# Nanobody substitutions against glutamine--fructose-6-phosphate aminotransferase

Target sequence: MLKNIFSTWNTQDVIPSMLQGLQRLEGEYGNFEGVGVATLMDRRIRHQYTQGTGPDLQHLLQKQSFSGHLGIAYMQPESAKYEKNGSVVHFYTTERLAVAYHGVIDNLSDIRNELWALGYEFETKTNGELVLSLIQRYLDIKLSPIDAIKTSAAHLQGIFALMALFAEPELLLAAGKYCPLQISVNGSLGYLGYDTKALSLLSSPITLVAEGNPVVLRPATTALSIENDFASF

Starting nanobody sequence: QVQLVESGGGLVQAGGSLRLSCAASGSISNVLRMGWYRQAPGKQRELVAAIYSNGGTEYADSVKGRFTISRDNAKNTVYLQMNSLKPGDTAVYYCNLITSDDGDFEKYWGQGTQVTVSS

Computed backbone of the complex, before any changes:
């Protein structure tokens, strides 16, 4: 099953392009348990998930007047006891930070124990919450968002693709291990993903970004900074 | 269409050694990682050791210095050399293979092999 996480940015509003992206991926891969989006506008993260389809999500987003210049979209495969859980999206959000990832992270139990010993409390204890809490721990000791993501990615043992949405400053960051990041830009609209097939369905051309540093997207400079520095956009 | 076959488990006295093997067969491409997990009764399955396509390795803290993972790329086989075994190493050991197909991660599991360490 393909990776079902992508990020988008638009100088106007990402909601139409996110919904179009979800619709195209649903058409290609079918049979999803649910779809979700998280968007960033005015230094606030909003999240909506439905166990329906893209049209059901569109209806909910319209009723709630969702908008934003940066966002993460994801699709959950049908929940079954599949040993191929690499396709499952682990998502968690607060008002200030959202995290989506998929892949294999083997040291989450150790990280949970470390964070517990530092006084962190967990609402759900889901894998998404644990990864978000690790990033938050580095923010709490005053690392920048970029350094918090770099340090978190280095701390996580495994093979994964991770996207994070920050309310302050307003940023989208992507990082991973053994999972090449890919980007497609067309005018004021762009997509960021980890799956060449999925990304090509959304937009072209596709540029492979070398692994190493996180890719950084900023709302004010997305189209102008892309060729000079994908990490800053 | 990938099969993983483990071998080398069994009963051993504390302080002894075992070598586990796992052979991968079928349509295998873009191997990212091979590894070993273990699960004791009533406990969660945990990573024991992993070897990545670039030769990098990772170990659980409880086995560092005692266990060594290695790989024979020509045979698509991963080995776990287990030395200085302790009763706490008693578990079912599972071989794991992670592959990538255009950024999609596929995980494959063996059926497991029992390792029992007697005092």
């Amino acid at each position: 099953m393909l990776k079902n996480i992508f990020s988008t940015w638009n100088t106007q509003d990402v909601i139409p392009s996110m919904l179009q992206g979800l619709q195209r991926l649903e058409g290609e891969y079918g049979n999803f348990e649910g779809v979700g989006v998280a968007t960033l506008m005015d230094r606030r993260i909003r999240h909506q998930y439905t166990q329906g389809t893209g049209p059901d999500l569109q209806h909910l987003l319209q009723k709630q007047s969702f908008s934003g210049h940066l966002g993460i979209a994801y699709m959950q495969p049908e929940s079954a006891k599949y040993e191929k859980n690499g396709s499952v999206v682990h998502f968690y959000t607060t008002e200030r930070l959202a995290v989506a990832y998929h892949g294999v992270i083997d040291n989450l139990s150790d990280i949970r124990n470390e964070l517990w010993a530092l006084g962190y409390e967990f609402e759900t204890k889901t894998n998404g919450e644990l990864v978000l809490s690790l990033i938050q721990r580095y923010l709490d000791i005053k690392l920048s968002p970029i350094d918090a993501i770099k340090t978190s990615a280095a701390h996580l043992q495994g093979i994964f693709a991770l996207m994070a949405l920050f309310a302050e400053p307003e940023l989208l960051l992507a990082a991973g291990k053994y999972c090449p990041l890919q980007i497609s830009v067309n005018g004021s609209l762009g997509y960021l993903g980890y799956d060449t097939k999925a990304l090509s369905l959304l937009s072209s051309p596709i540029t492979l970004v070398a692994e190493g540093n996180p890719v950084v997207l900023r709302p004010a400079t997305t189209a102008l900074s892309i060729e000079n520095d994908f990490a800053s956009f | 269409q990938v099969q993983l076959v483990e071998s080398g488990g069994g009963l051993v006295q504390a302080g002894g050694s075992l070598r586990l093997s796992c052979a991968a067969s079928g349509s295998i491409s873009n191997v990212l990682r091979m590894g070993w997990y273990r699960q004791a009764p009533g406990k969660q399955r945990e990573l024991v050791a992993a070897i990545y396509s670039n030769g990098g390795t990772e170990y659980a803290d409880s086995v560092k210095g005692r266990f060594t993972i290695s790989r024979d790329n020509a045979k698509n086989t991963v080995y776990l050399q287990m030395n200085s075994l302790k009763p706490g190493d008693t578990a079912v050991y599972y071989c794991n293979l992670i592959t990538s197909d255009d950024g999609d991660f596929e995980k494959y599991w063996g059926q497991g092999t029992q390792v029992t360490v007697s005092s």

The target was glutamine--fructose-6-phosphate aminotransferase [isomerizing] from Gammaproteobacteria, possibly just one domain of it, and the binder was a 119-residue nanobody (VHH). All structures and binding effects here were predicted, not measured. Numbering is sequential along each chain and follows no antibody scheme.

The site lay mainly on target loops. In the starting complex, binder Leu32, Arg33, Tyr52, Ile98 and Phe105 gathered around target Ile159, with further packing on target Val104 and Tyr178. Target Asp106 formed a salt bridge with binder Arg33 and a hydrogen bond with framework Tyr37. Each mutant was built on the running best, initially the starting design.

Mutant 1. Computationally, the binder carrying N54W and D104N bound far less favorably than the running best. Asn54 in CDR2 had rested against target Tyr178, and Asp104 in CDR3 had hydrogen-bonded to the backbone of target Met1 and Leu2. The mutant could not be placed reliably, so either the added bulk or the lost charge may have been responsible.

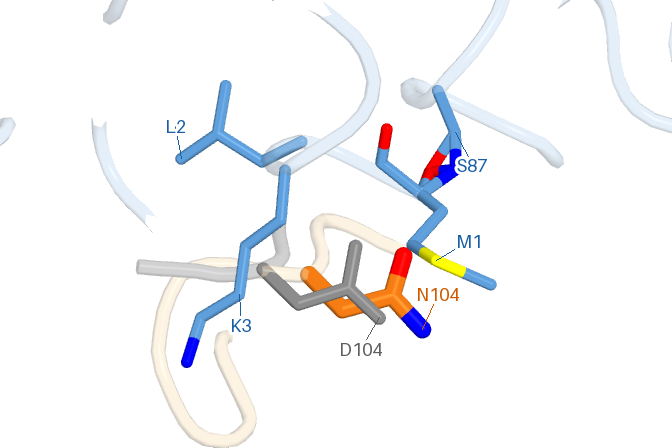
D104N is shown near target Met1, Leu2, Lys3 and Ser87, with the old side chain gray, the new one orange and target residues blue. Here and below, any dashes link polar atoms that lie close in one sampled model; the text follows the consensus of the predictions, so the two can differ.

Mutant 2. The binder was changed by D104R and E106Y, and a large predicted impairment followed. These CDR3 acids had held the target's N-terminal backbone and formed a salt bridge with target Lys84, respectively. No dependable complex emerged, perhaps because a more positive loop suited this lysine-bearing surface poorly.

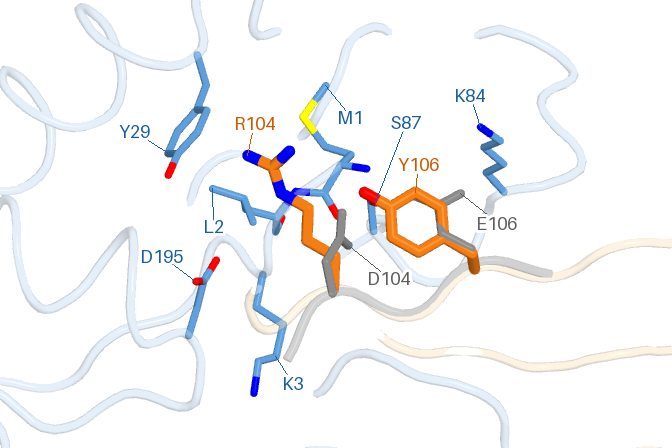
D104R and E106Y are overlaid on the earlier complex, with target Met1, Leu2, Lys3 and Lys84.

Mutant 3. The L32D and G103D mutant looked like a step backward in predicted binding. Leu32 in CDR1 had packed against target Ile159, while Gly103 in CDR3 had only grazed target Lys3 and His102. The new binding geometry was uncertain. A carboxylate beside hydrophobic Ile159 may have been costly, as may the loss of glycine's flexibility.

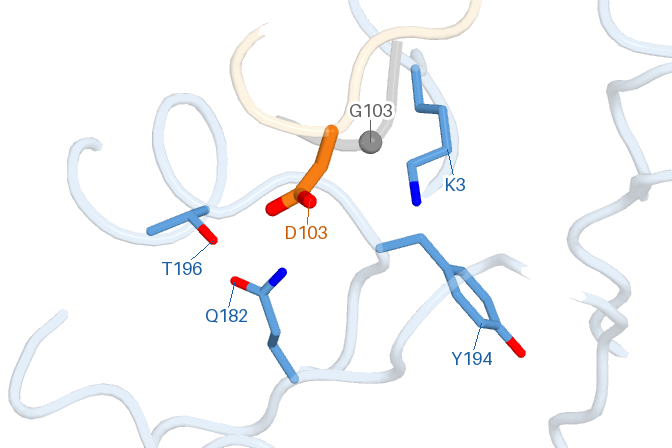
G103D is overlaid on the earlier complex, with target Lys3, Gln182, Tyr194 and Thr196.

Mutant 4. The modeled complex suggested that K107Q tightened binding. This CDR3 position lay against target Val104 both before and after, so the contacts did not explain the gain. A neutral amide may have been easier to accommodate than a charge beside valine. K107Q was carried forward.

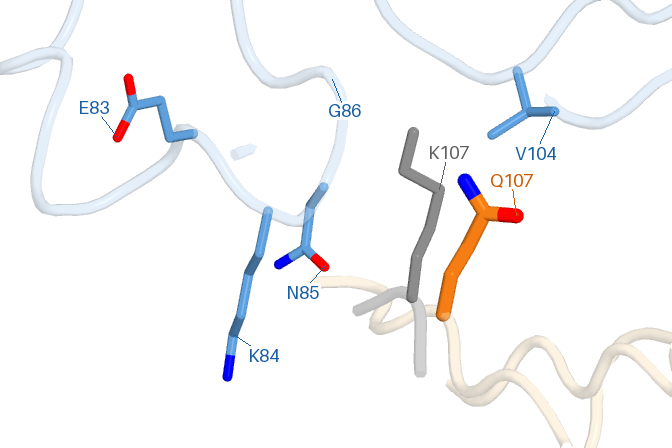
K107Q is shown with target Lys84, Asn85 and Val104.

Mutant 5. Once S53R and F105A were introduced, the nanobody became a much weaker predicted binder. Ser53 in CDR2 had made no lasting contact, whereas Phe105 in CDR3 had lain against target His102 and Gly103. Losing the aromatic ring seemed the likelier cause, but the mutant had no reliable placement and neither substitution was tested alone.

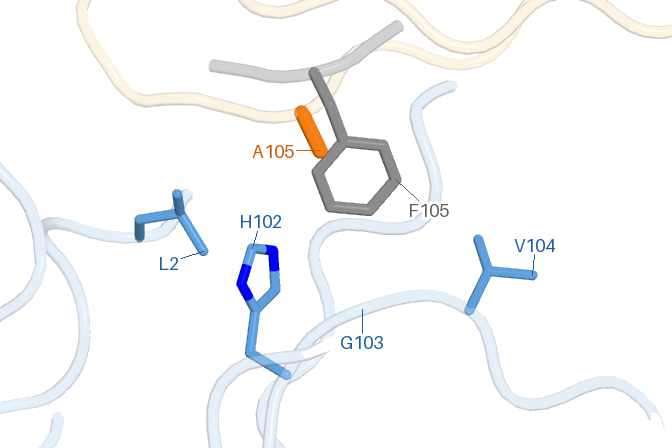
F105A is shown with target Leu2, His102, Gly103 and Val104.

Mutant 6. Computationally, the binder carrying Y52R and E58L bound far less favorably than the running best. In CDR2, Tyr52 had spanned target Ile159 and Tyr178, and Glu58 had touched target Gln157. The mutant's position on the target was unresolved. Arginine was plausibly a poor replacement for a ring lying against aliphatic and aromatic side chains, though E58L may also have contributed.

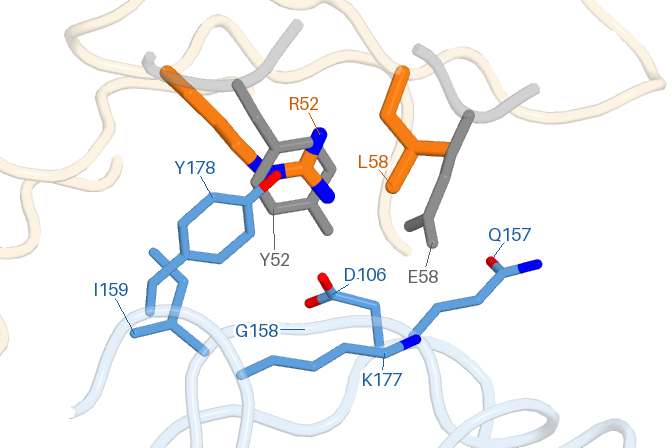
Y52R and E58L are shown with target Asp106, Gln157, Ile159 and Tyr178.

Mutant 7. The binder was changed by Y52A and D104K, and predicted binding was severely impaired. Alanine removed the ring that had met target Ile159 and Tyr178, while lysine reversed the charge of a residue hydrogen-bonded to the backbone of target Met1. Either could have accounted for the result, and there was no trustworthy complex to inspect.

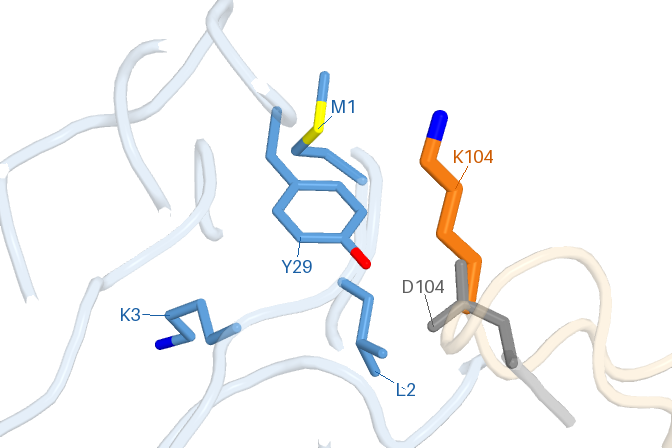
D104K is shown with target Met1, Leu2, Lys3 and Tyr29.

Mutant 8. The I98M mutant looked like a wash in predicted binding. Methionine at this CDR3 position met target Val104 and Ile159 just as isoleucine had, suggesting that either hydrophobic side chain served. Elsewhere, binder Gln107 gained a hydrogen bond to the backbone of target Lys84, while binder Glu106 lost its salt bridge to that lysine. Ile98 was retained.

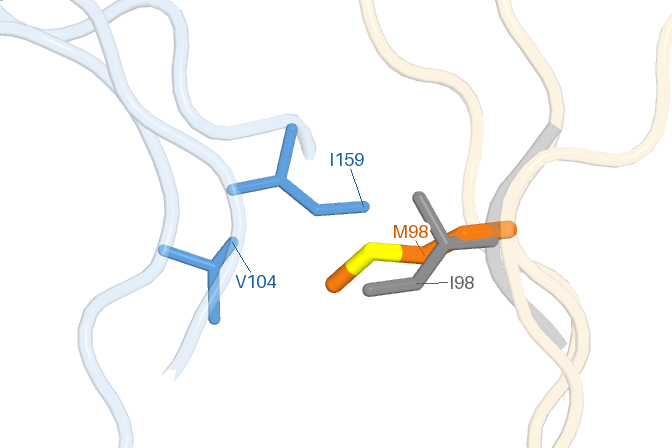
I98M is shown with target Val104 and Ile159.

Mutant 9. The modeled complex suggested that G56D and S100R greatly tightened binding. Neither original residue had engaged the target consistently. Asp56 in CDR2 now hydrogen-bonded to target Tyr178, and Arg100 in CDR3 brushed target Tyr178, Cys179 and Pro180. Binder Leu32 also reached Tyr178, while binder Asp102 met target Asp195 and hydrogen-bonded to the backbone of target Thr196. The gain could not be assigned to either substitution alone, and both were carried forward.

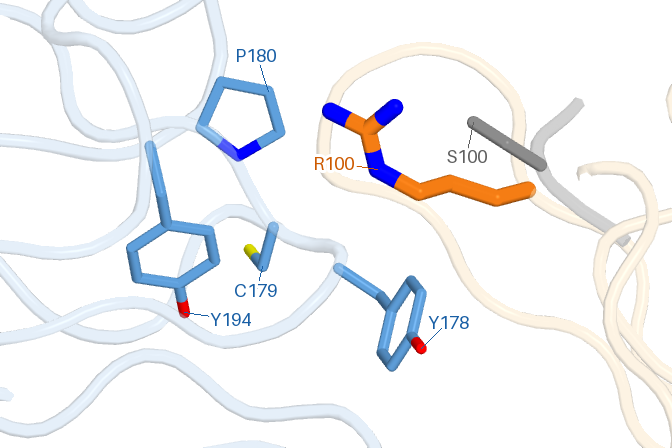
S100R is shown with target Tyr178, Cys179, Pro180 and Tyr194.

Mutant 10. Once D56T was introduced, the nanobody became a much weaker predicted binder. The hydrogen bond to target Tyr178 gave way to a glancing contact, and binder Leu32 lost its packing on that ring. Some close approaches between binder and target acids disappeared, but this did not compensate. The single substitution suggested that aspartate's carboxylate, a strong hydrogen-bond acceptor, suited Tyr178 better than threonine's hydroxyl.

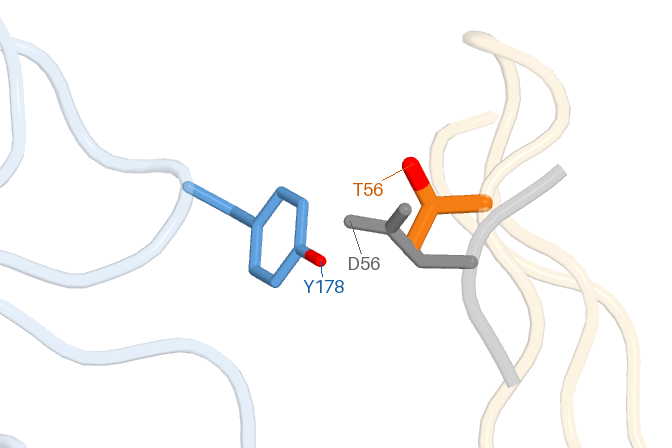
D56T is shown with target Tyr178.

Mutant 11. Computationally, the binder carrying L32Q and R100M bound less favorably than the running best. Gln32 kept leucine's contacts with target Ile159 and Tyr178, but put a polar group against them. Met100 lay against target Leu2, whereas arginine had skimmed target Tyr178 to Pro180. Binder Asp102 and Gly103 lost contacts with target Asp195 as CDR3 gained others. Either the added polarity or the loop's rearrangement may have been the cause.

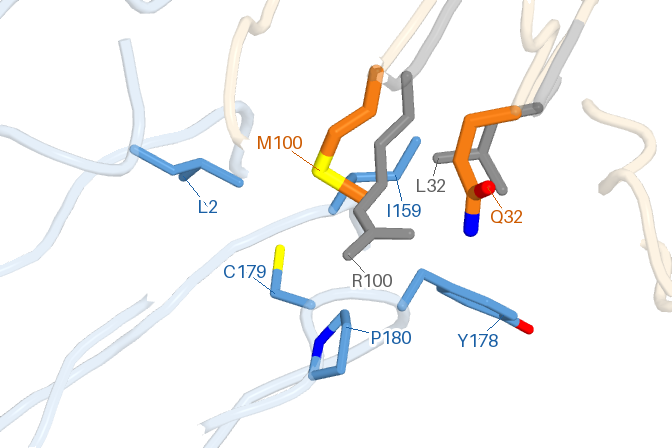
L32Q and R100M are shown with target Leu2, Ile159, Tyr178 and Cys179.

Mutant 12. The binder was changed by D101E and F105P, and a large predicted impairment followed. Asp101 in CDR3 had only skirted target Asp195, and glutamate found no stable partner. Phe105 had packed against target Ile159 and Cys179, whereas proline made only faint contact with target Leu2 and Asn85. As in mutant 5, the missing aromatic ring was a likely cause, and proline would also have removed a backbone hydrogen-bond donor.

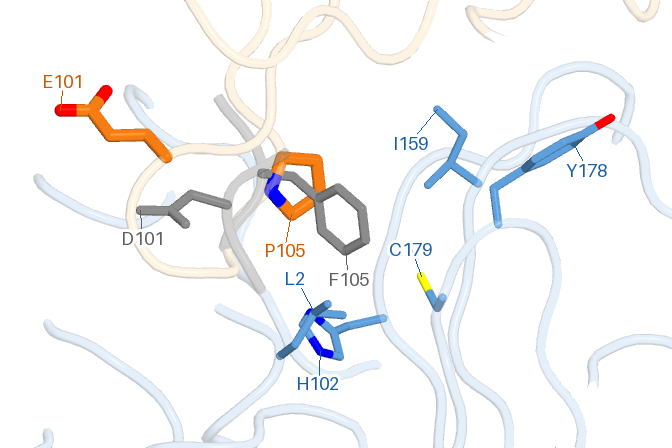
D101E and F105P are shown with target Leu2, His102, Ile159 and Cys179.

Mutant 13. The L32E and E106Y mutant looked like a step backward in predicted binding. Glu32 scarcely reached target Ile159 and Tyr178, where leucine had packed. Binder position 106 merely traded a marginal contact with target Asn85 for one with target Met1. New packing by binder Ile98 and Gln107 on target Val104 did not compensate. Together with mutants 3 and 11, this suggested a hydrophobic preference at position 32, although it was never changed alone.

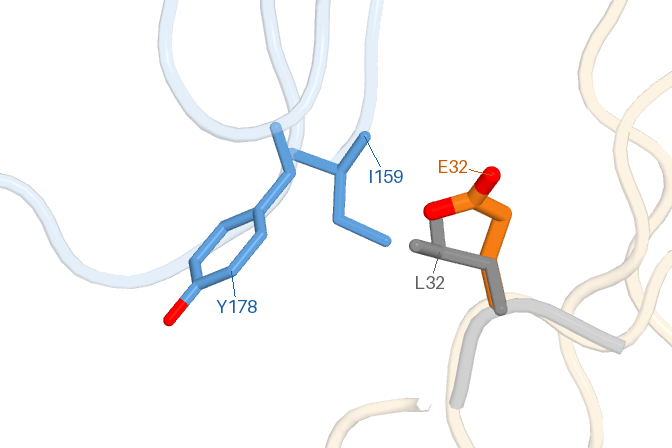
L32E is shown with target Ile159 and Tyr178.

Mutant 14. The modeled complex suggested that S53K and E106L tightened binding. Lys53, like serine, had no regular partner, and Leu106 only grazed target Asn85 and Gly86, much as glutamate had grazed Asn85. The benefit may therefore have been indirect: binder Ile98 gained packing on target Val104, binder Arg100 hydrogen-bonded to the backbone of target Tyr194, and binder Asp104 met target Lys3. Binder Asp102 also drew away from the like-charged target Asp195, though binder Leu32 lost its contact with target Tyr178. Both substitutions were carried forward.

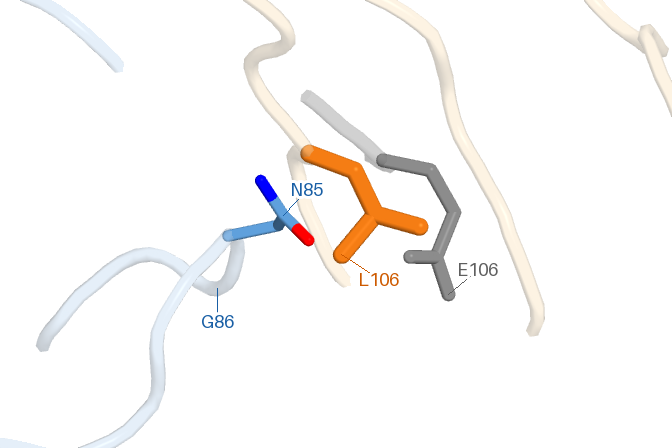
E106L is shown with target Asn85 and Gly86.

Mutant 15. Once Q107N and Y108A were introduced, the nanobody became a much weaker predicted binder. In CDR3, the shorter Asn107 kept a backbone hydrogen bond with target Asn85 but no longer packed on target Val104, and Ala108 lost tyrosine's packing on Asn85. Binder Asp104 also lost its hydrogen bonds to target Ser87 and His102. Shortening these side chains may have unseated this stretch of the loop, despite a new salt bridge between binder Asp102 and target Lys197.

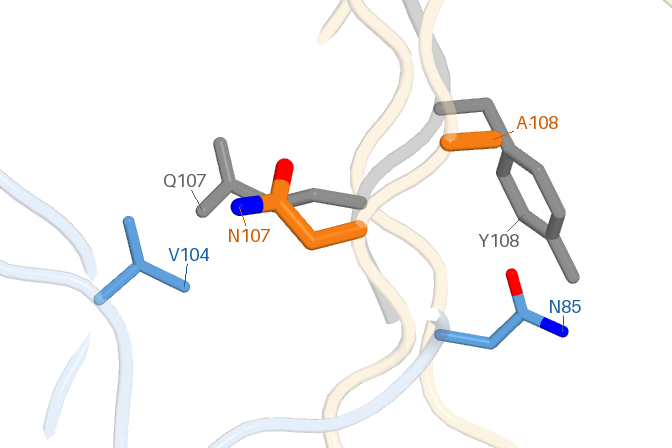
Q107N and Y108A are shown with target Asn85 and Val104.

The best design overall was mutant 14, carrying S53K, G56D, S100R, E106L and K107Q. It was predicted to bind far better than the starting design, and its interface was modeled with confidence.

Final sequence: QVQLVESGGGLVQAGGSLRLSCAASGSISNVLRMGWYRQAPGKQRELVAAIYKNGDTEYADSVKGRFTISRDNAKNTVYLQMNSLKPGDTAVYYCNLITRDDGDFLQYWGQGTQVTVSS

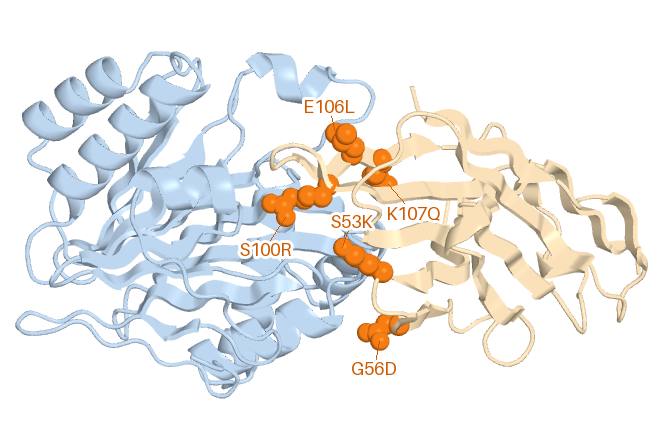
The final complex is shown with the target pale blue, the binder pale orange and side chains that differ from the start as orange spheres.

The predictions favored hydrophobic and aromatic cover for target Ile159, supplied by binder Leu32, Tyr52, Phe105 and Ile98, where methionine did about as well. Around this patch, binder Asp56 hydrogen-bonded to target Tyr178, Arg100 reached the backbone of target Tyr194, and the untested Arg33 and Tyr37 held target Asp106. Further along CDR3, the favored design paired an acidic Asp104 with target Lys3, Ser87 and His102, a neutral Gln107 with target Val104, and an aromatic Tyr108 with target Asn85. Backbone hydrogen bonds tied binder positions 105 and 107 to target Ser87 and Asn85.

In the binder, the predictions disfavored threonine at 56 and lysine at 107, both on the evidence of single substitutions. Paired substitutions argued, less directly, against polar or acidic residues at 32, replacing Asp104, shortening Gln107, and removing the aromatic rings at 52, 105 or 108.